Client: The target is the ArnR1-like winged helix-turn-helix domain-containing protein from unclassified Nitrosopumilus.

Target sequence: MKKAALILDVPVAIPCLSESRLERMDLNVVLRIARHLREDADLGITRLAIVCRMKHTTCKNYLNCMETLGWITHDRCIRLTPEGYRILK

Starting minibinder: MVEKIKEFKKNGVSNEAIMELMAALTNGEGKSPEELAEAMIRVLSKYMGPEEVEKLRDLIKRMVEEYLSQ

Predicted structure:
């Protein structure tokens, strides 16, 4: 909807980019997730949560936001997109 | 890009602001380098005054250039 884009300086209507969602996301955690995804291409969400030492629900919330931002996909396993590789490299 | 993120942190930019800068960059598919930099400057302006934003303008440009070069 163009109204939502016109209200924001950034042309984003993605819910995870709201102030409260971004305030709750820790960049260090995002970078830790990205590091493990670069090191192991066959991680599912449960294994990723274990290696990142975080609760499954917390990990899922980070992954949902990262997917909305276009930084990961999870069709069979979780993978960095080209954008994710570039921005989190 | 991690090095640019560290530079933002050294200049007192919060994790929250840095995340929003990164989102502006990755969500700006098809925009020129100038358009991307302008969008990121608008993001920073939400968090700090114009003098602080001006000090970081060059870092923003370098971040955009690095992102697009990969």
């Amino acid at each position: 909807m163009k109204k939502a884009a016109l209200i924001l300086d950034v042309p984003v209507a993605i819910p995870c980019l709201s102030e409260s969602r971004l305030e709750r996301m820790d960049l260090n955690v995002v970078l830790r997730i990205a590091r493990h995804l670069r090191e192991d291409a066959d991680l599912g969400i449960t294994r990723l949560a274990i290696v990142c030492r975080m609760k499954h629900t917390t990990c899922k919330n980070y992954l949902n936001c990262m997917e909305t931002l276009g930084w990961i996909t999870h069709d069979r396993c979780i993978r960095l997109t080209p954008e994710g590789y570039r921005i989190l490299k | 890009m991690v090095e640019k993120i560290k530079e933002f942190k050294k200049n007192g930019v919060s994790n929250e602001a840095i995340m929003e800068l990164m989102a502006a960059l990755t969500n700006g598919e098809g925009k020129s380098p100038e358009e991307l930099a302008e969008a990121m400057i608008r993001v920073l302006s939400k968090y700090m005054g114009p003098e602080e934003v001006e000090k970081l303008r060059d870092l923003i440009k370098r971040m955009v250039e690095e992102y697009l070069s990969q």

Consultant: All structures and binding effects discussed here are computed predictions, not measurements.

Client: What does p.Asn27His do to the binder?

Consultant: Predicted affinity is about unchanged. On binder helix 2, asparagine rests against target Val12, while histidine meets target Leu69 instead, apparently an even trade. The starting design remains the incumbent, our best so far.

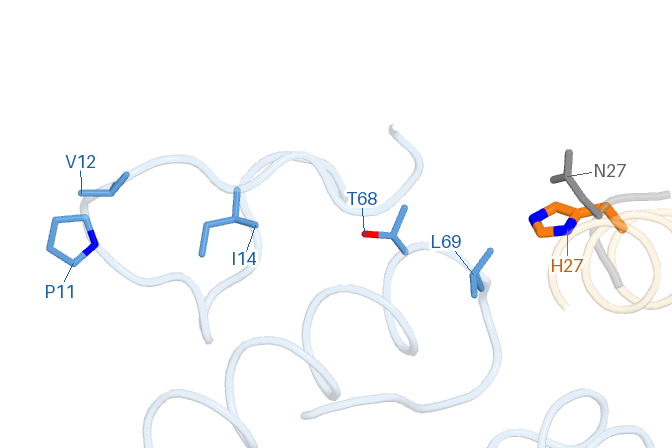
p.Asn27His near target Val12 and Leu69, with the old side chain gray, the new one orange and target residues blue. Throughout, dashed lines are the polar contacts of just the one model drawn; the text counts only contacts that most of the models share.

Client: And p.Met19Gln/p.Arg42Lys?

Consultant: Predicted affinity decreases sharply, and no reliable complex emerges. Binder Met19, on helix 2, nestles against target Leu22, Met25, Leu27 and Trp71, a greasy patch that probably suits polar glutamine poorly. Binder Arg42, on helix 3, has no lasting target contact, though its effect isn't isolated.

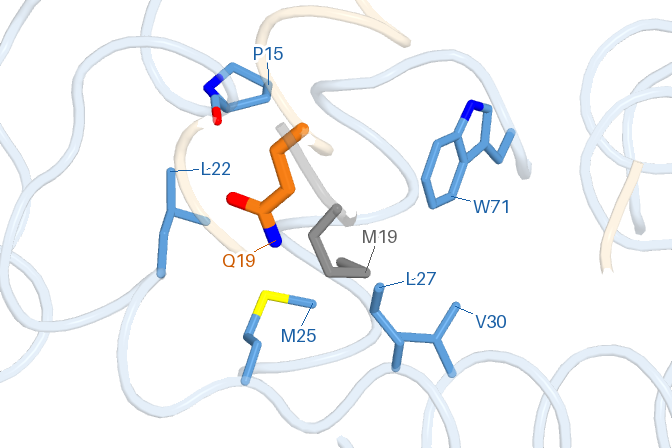
p.Met19Gln among target Leu22, Met25, Leu27 and Trp71.

Client: What about p.Ala23Pro/p.Leu25Met?

Consultant: There is a large decrease in predicted affinity, with no dependable placement. Binder Ala23 grazes target Leu17, Leu69 and Trp71, and binder Leu25 leans on target Ile87. Proline may distort helix 2, but either mutation could be responsible.

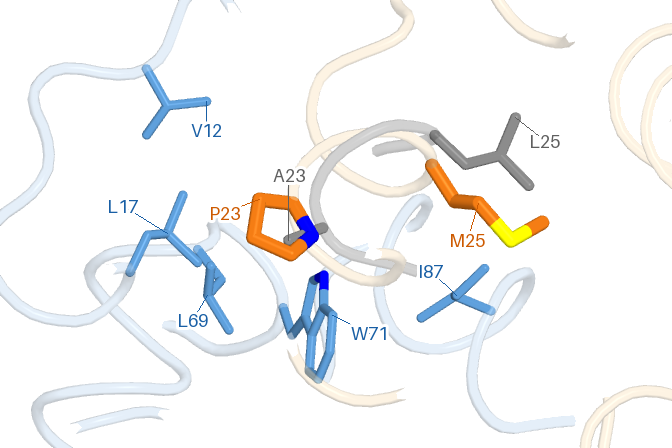
p.Ala23Pro/p.Leu25Met overlaid on the incumbent's pose, near target Leu69, Trp71 and Ile87.

Client: How does p.Leu25Phe fare?

Consultant: Predicted affinity decreases steeply. Leucine fits against target Ile87, whereas the mutant cannot be positioned with confidence. Both side chains are hydrophobic, so the ring's bulk or shape is the likely problem.

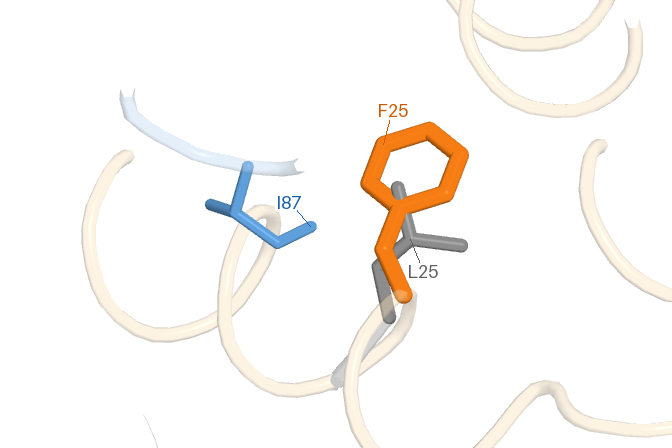
p.Leu25Phe beside target Ile87.

Client: What happens with p.Glu16Met/p.Gln70Trp?

Consultant: Predicted affinity decreases greatly. Methionine on helix 2 keeps target Leu22 and Glu23, adds Glu19 and removes a like-charge pairing. At the binder's tail, tryptophan touches target Arg86 and Lys89 but loses glutamine's hydrogen bond to the Arg86 backbone. Binder Met19 also leaves target Leu27, and binder Tyr67 stops hydrogen-bonding to target Arg86. The losses may together outweigh the gains.

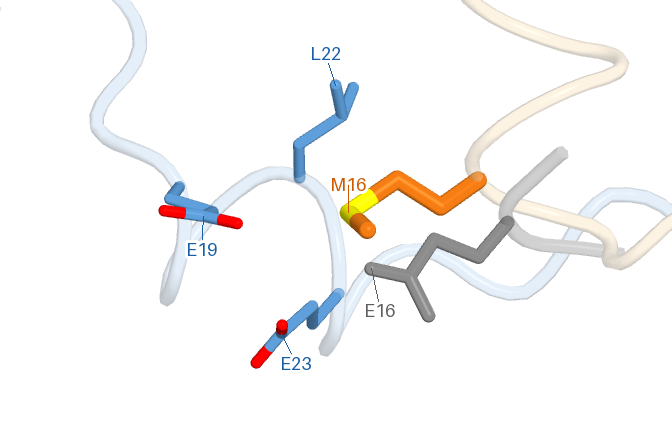
p.Glu16Met facing target Glu19, Leu22 and Glu23.

Client: And p.Lys9Thr/p.Tyr67Glu?

Consultant: A large decrease in predicted affinity follows, leaving the binding mode uncertain. Binder Lys9, on helix 1, hydrogen-bonds to target Asn28. Binder Tyr67, on helix 4, lies against target Arg86 and Ile87, hydrogen-bonding to the arginine. Threonine's shorter reach and the missing ring could both matter.

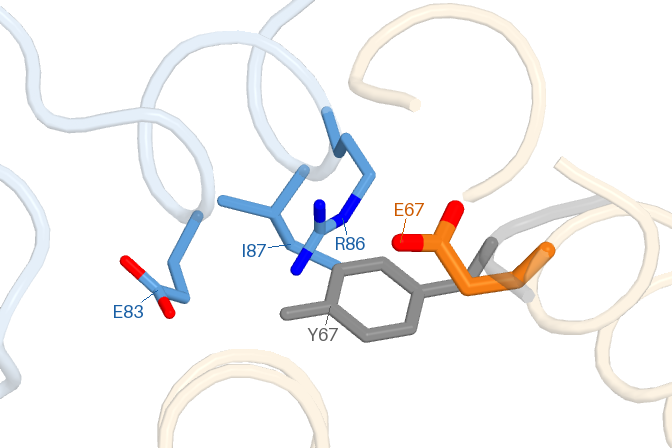
p.Tyr67Glu overlaid on the incumbent's pose, near target Glu83, Arg86 and Ile87.

Client: What about p.Asn15Asp/p.Ala24Val?

Consultant: Predicted affinity increases greatly, making this mutant the incumbent. On helix 2, asparagine only skims target Asp26 and Leu27; aspartate settles against that leucine and hydrogen-bonds to its backbone, despite the neighboring negative charge. Binder Ile5 also gains target Leu31. Neither alanine nor valine at binder position 24 steadily touches the target, so the contacts point toward aspartate, but the mutations aren't separated.

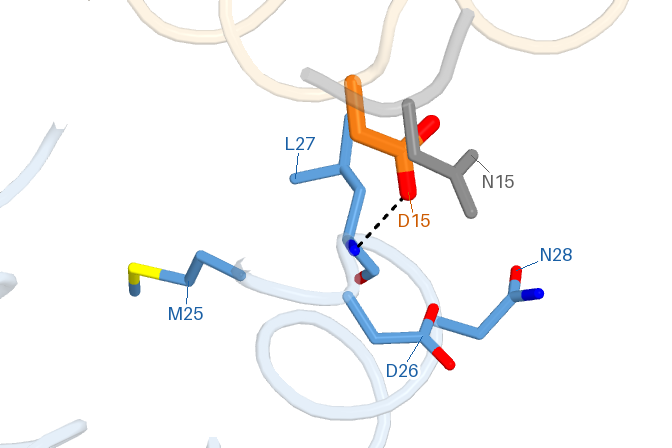
p.Asn15Asp beside target Asp26 and Leu27.

Client: What does adding p.Glu20Arg do?

Consultant: Predicted affinity increases, and the mutation joins the incumbent. This helix 2 position switches from target Leu17 to Leu22, which binder Glu16 also regains. Arginine plausibly suits a surface bearing target Glu19 and Glu23, although no salt bridge appears. The gain comes despite binder Glu29 approaching target Glu83.

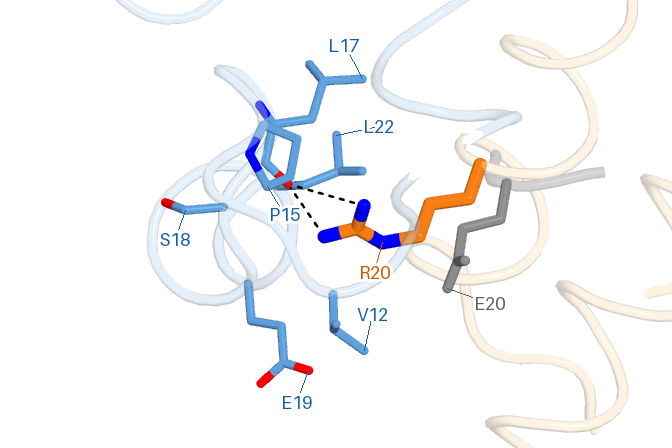
p.Glu20Arg near target Leu17, Glu19 and Leu22.

Client: And p.Glu16Ala/p.Tyr67Trp?

Consultant: Predicted affinity holds level, so the incumbent stays. Alanine retains target Leu22 and Glu23 without glutamate's charge. Tryptophan keeps target Arg86 and Ile87, reaches Glu83, and hydrogen-bonds to the arginine through its own backbone. Perhaps offsetting this, binder Gln70 leaves target Arg86, and binder Met1 loses its backbone hydrogen bond with target Lys89.

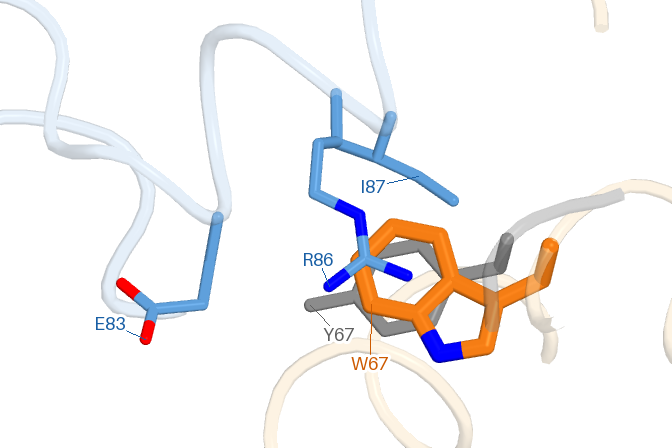
p.Tyr67Trp against target Glu83, Arg86 and Ile87.

Client: How about p.Asn27Ser?

Consultant: Little changes in predicted affinity, and serine isn't kept. In the incumbent, asparagine touches target Ala4 and hydrogen-bonds to the backbone of target Leu69. Serine merely brushes target Val10 and Ile14, suggesting that asparagine's contacts are dispensable.

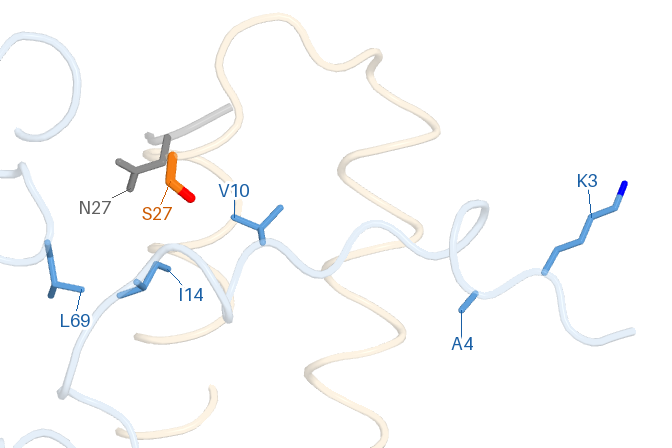
p.Asn27Ser near target Ala4, Val10, Ile14 and Leu69.

Client: What comes of p.Ala23Gly?

Consultant: Predicted affinity is similar, so alanine stays. Both residues sit at the fringe of target Leu69 and Trp71. A new hydrogen bond from binder Thr26 to the backbone of target Leu69 may balance glycine's tendency to loosen helices.

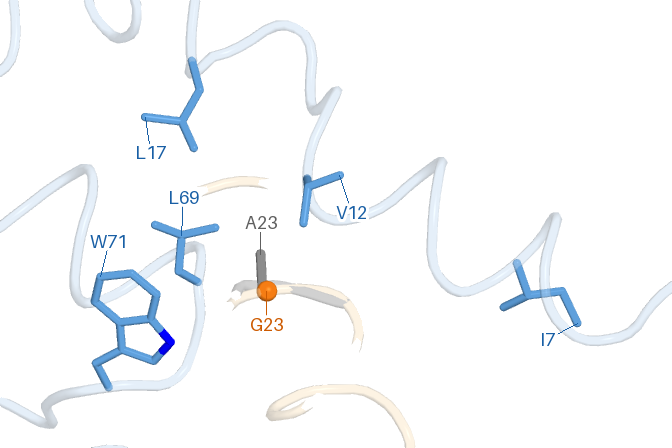
p.Ala23Gly beside target Leu69 and Trp71.

Client: And p.Glu16Asn/p.Val24Lys?

Consultant: This pair decreases predicted affinity markedly. Asparagine keeps target Glu23 but loses Leu22, as does binder Met19. Binder Thr26 no longer presses against target Trp71, and binder Asn27 loses its hydrogen bond. Lysine, like valine, makes no steady target contact, so any part it plays is probably indirect.

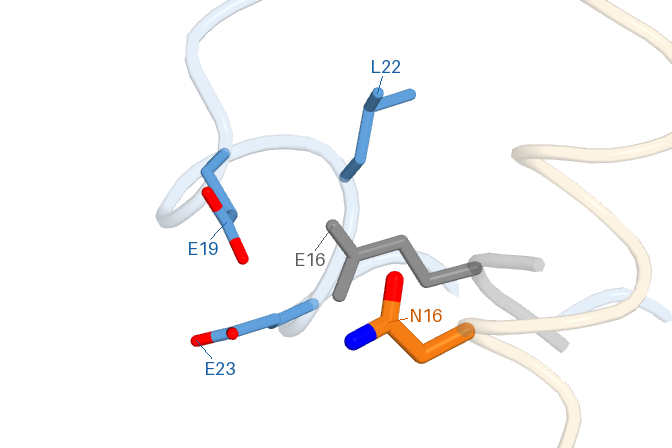
p.Glu16Asn facing target Glu19, Leu22 and Glu23.

Client: What about p.Glu16His/p.Met19Leu?

Consultant: Predicted affinity hardly moves, and neither mutation is adopted. Histidine preserves contact with target Leu22 and Glu23 without the negative charge. Leucine loses target Leu22 but still covers Met25, Leu27 and Trp71, suggesting that another hydrophobic residue can serve here, at least alongside histidine.

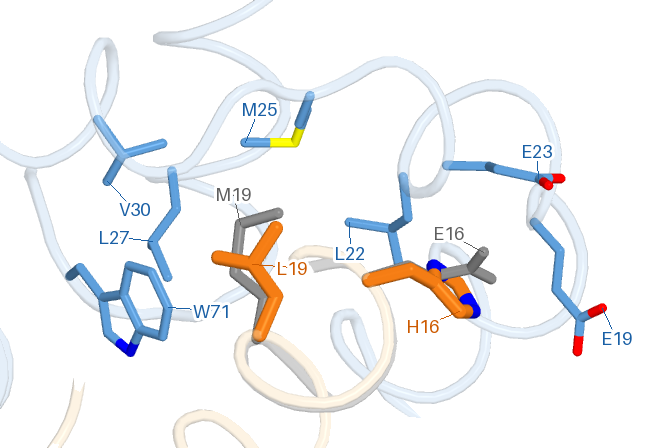
p.Glu16His/p.Met19Leu with target Leu22, Glu23, Met25, Leu27 and Trp71.

Client: How does p.Glu16Leu/p.Leu25Lys do?

Consultant: Predicted affinity decreases heavily, with no trustworthy pose. Replacing binder Glu16 removes a charge near target Glu19 and Glu23, while replacing binder Leu25 puts one beside hydrophobic target Ile87. Given the phenylalanine result, lysine is the likelier cause.

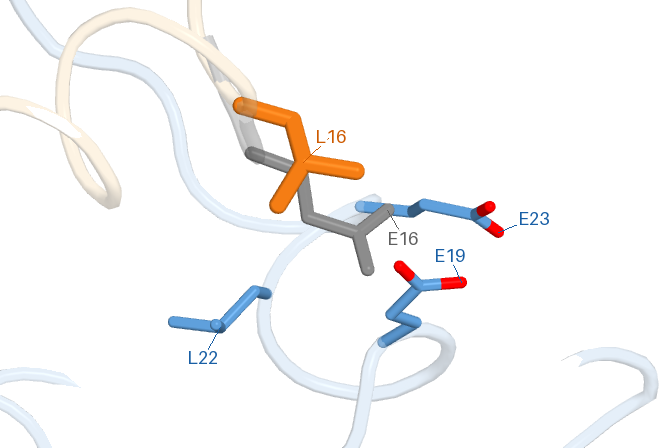
p.Glu16Leu near target Glu19, Leu22 and Glu23.

Client: And p.Ile18Ala?

Consultant: Predicted affinity is essentially the same, and the incumbent stands. On helix 2, isoleucine rests on target Leu27, which alanine scarcely reaches. Other binder residues around that leucine may suffice.

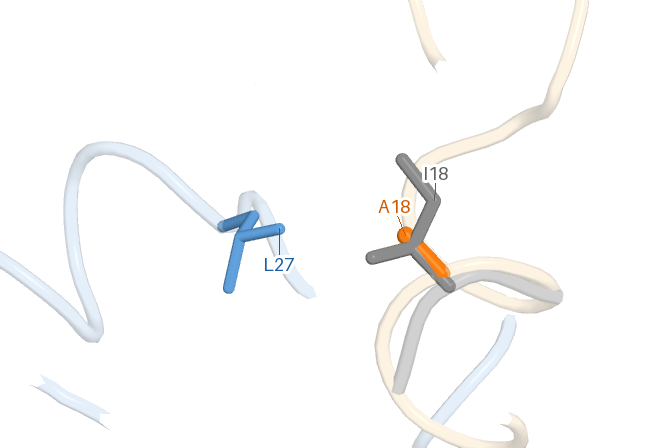
p.Ile18Ala beside target Leu27.

Client: What happens with p.Met19Glu/p.Tyr67Asp?

Consultant: The decrease in predicted affinity is large, and the mutant finds no convincing arrangement. Carboxylates replace the methionine against target Leu27 and Trp71 and the ring against target Arg86 and Ile87. Burying charge at either site is probably costly.

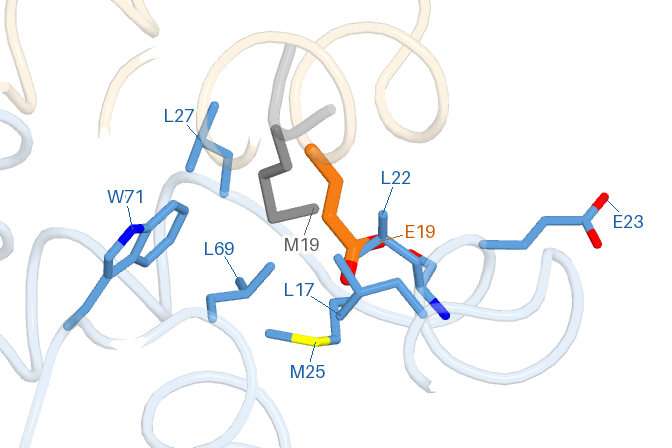
p.Met19Glu overlaid on the incumbent's pose, among target Leu22, Met25, Leu27 and Trp71.

Client: How about p.Asp15Glu/p.Ile18Asp?

Consultant: Predicted affinity decreases sharply, and the new contacts are uncertain. Both original residues touch target Leu27. Longer glutamate might spoil the hydrogen bond to its backbone, while the new aspartate brings charge to its hydrophobic side chain, which alanine does not.

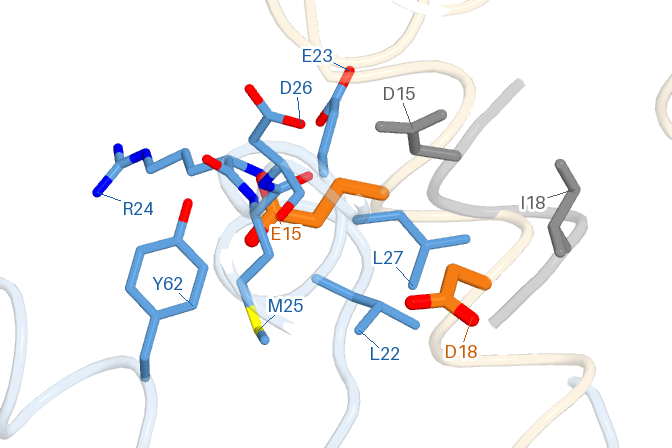
p.Asp15Glu/p.Ile18Asp overlaid on the incumbent's pose, near target Asp26 and Leu27.

Client: And p.Tyr67Arg?

Consultant: It greatly decreases predicted affinity. Arginine forms a salt bridge with target Glu83, but gives up tyrosine's packing against target Arg86 and Ile87 and puts like charges together. Binder Thr26 also loses target Ile87, and binder Met1 and Asn27 lose hydrogen bonds. The salt bridge seems a poor substitute for the ring.

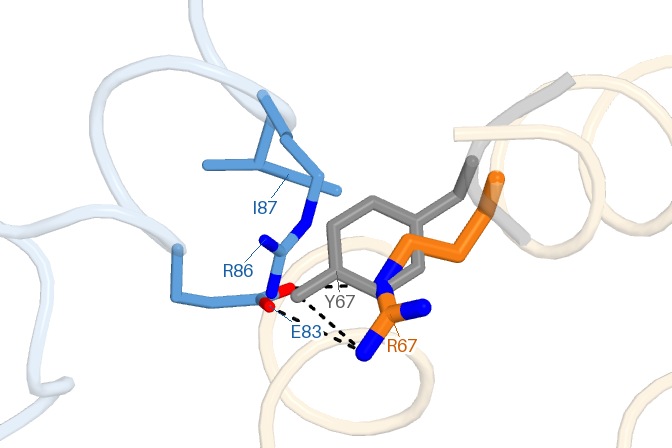
p.Tyr67Arg near target Glu83, Arg86 and Ile87.

Client: What about p.Met1Trp/p.Lys46Trp?

Consultant: Predicted affinity decreases steeply, without a credible pose. Binder Met1 touches target Ile87 and pairs backbones with target Lys89, an arrangement tryptophan may crowd. Binder Lys46, on helix 3, has no stable target contact, so the contacts cannot explain any contribution there.

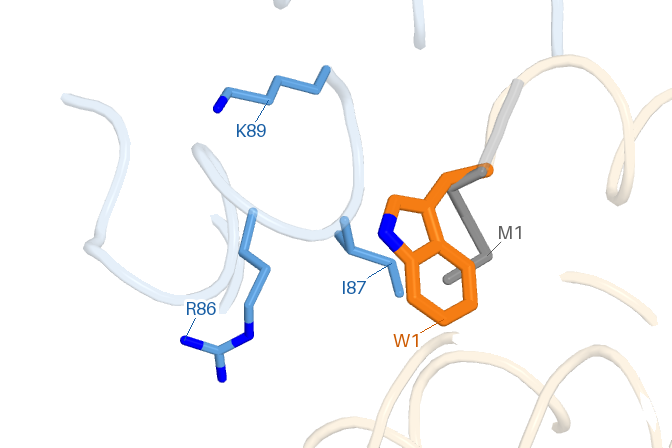
p.Met1Trp beside target Arg86, Ile87 and Lys89.

Client: Which design is best overall?

Consultant: The one carrying p.Asn15Asp/p.Glu20Arg/p.Ala24Val. Its predicted affinity is far above the start's, and its interface is modelled with confidence.

Final sequence: MVEKIKEFKKNGVSDEAIMRLMAVLTNGEGKSPEELAEAMIRVLSKYMGPEEVEKLRDLIKRMVEEYLSQ

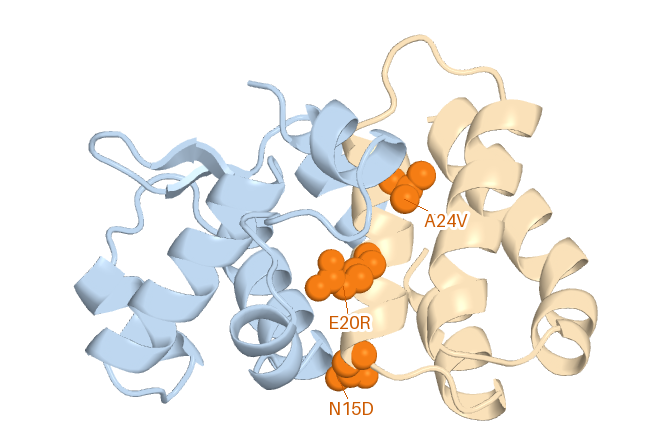
The final complex, target pale blue and binder pale orange, with binder Asp15, Arg20 and Val24 side chains as orange spheres.

Client: So what does this target want from a binder?

Consultant: The predictions favor a largely hydrophobic helix 2 face against target Leu22, Leu27, Trp71 and Ile87. On the binder, that means methionine or possibly leucine at 19 and leucine at 25, alongside Met22 and Thr26, whose replacement is untested. They also favor binder Asp15, bonded to the target backbone and accompanied by Val24, plus Arg20 and an aromatic ring at 67. The binder's ends hydrogen-bond to the backbones of target Lys89 and Arg86.

Binder positions 18, 23 and 27 tolerate smaller residues, while 16 gives mixed results, always in paired mutations. The predictions argue against phenylalanine at 25 and charge at 67 and, less directly, against polar residues at 19, charge at 18 or 25, and proline within helix 2.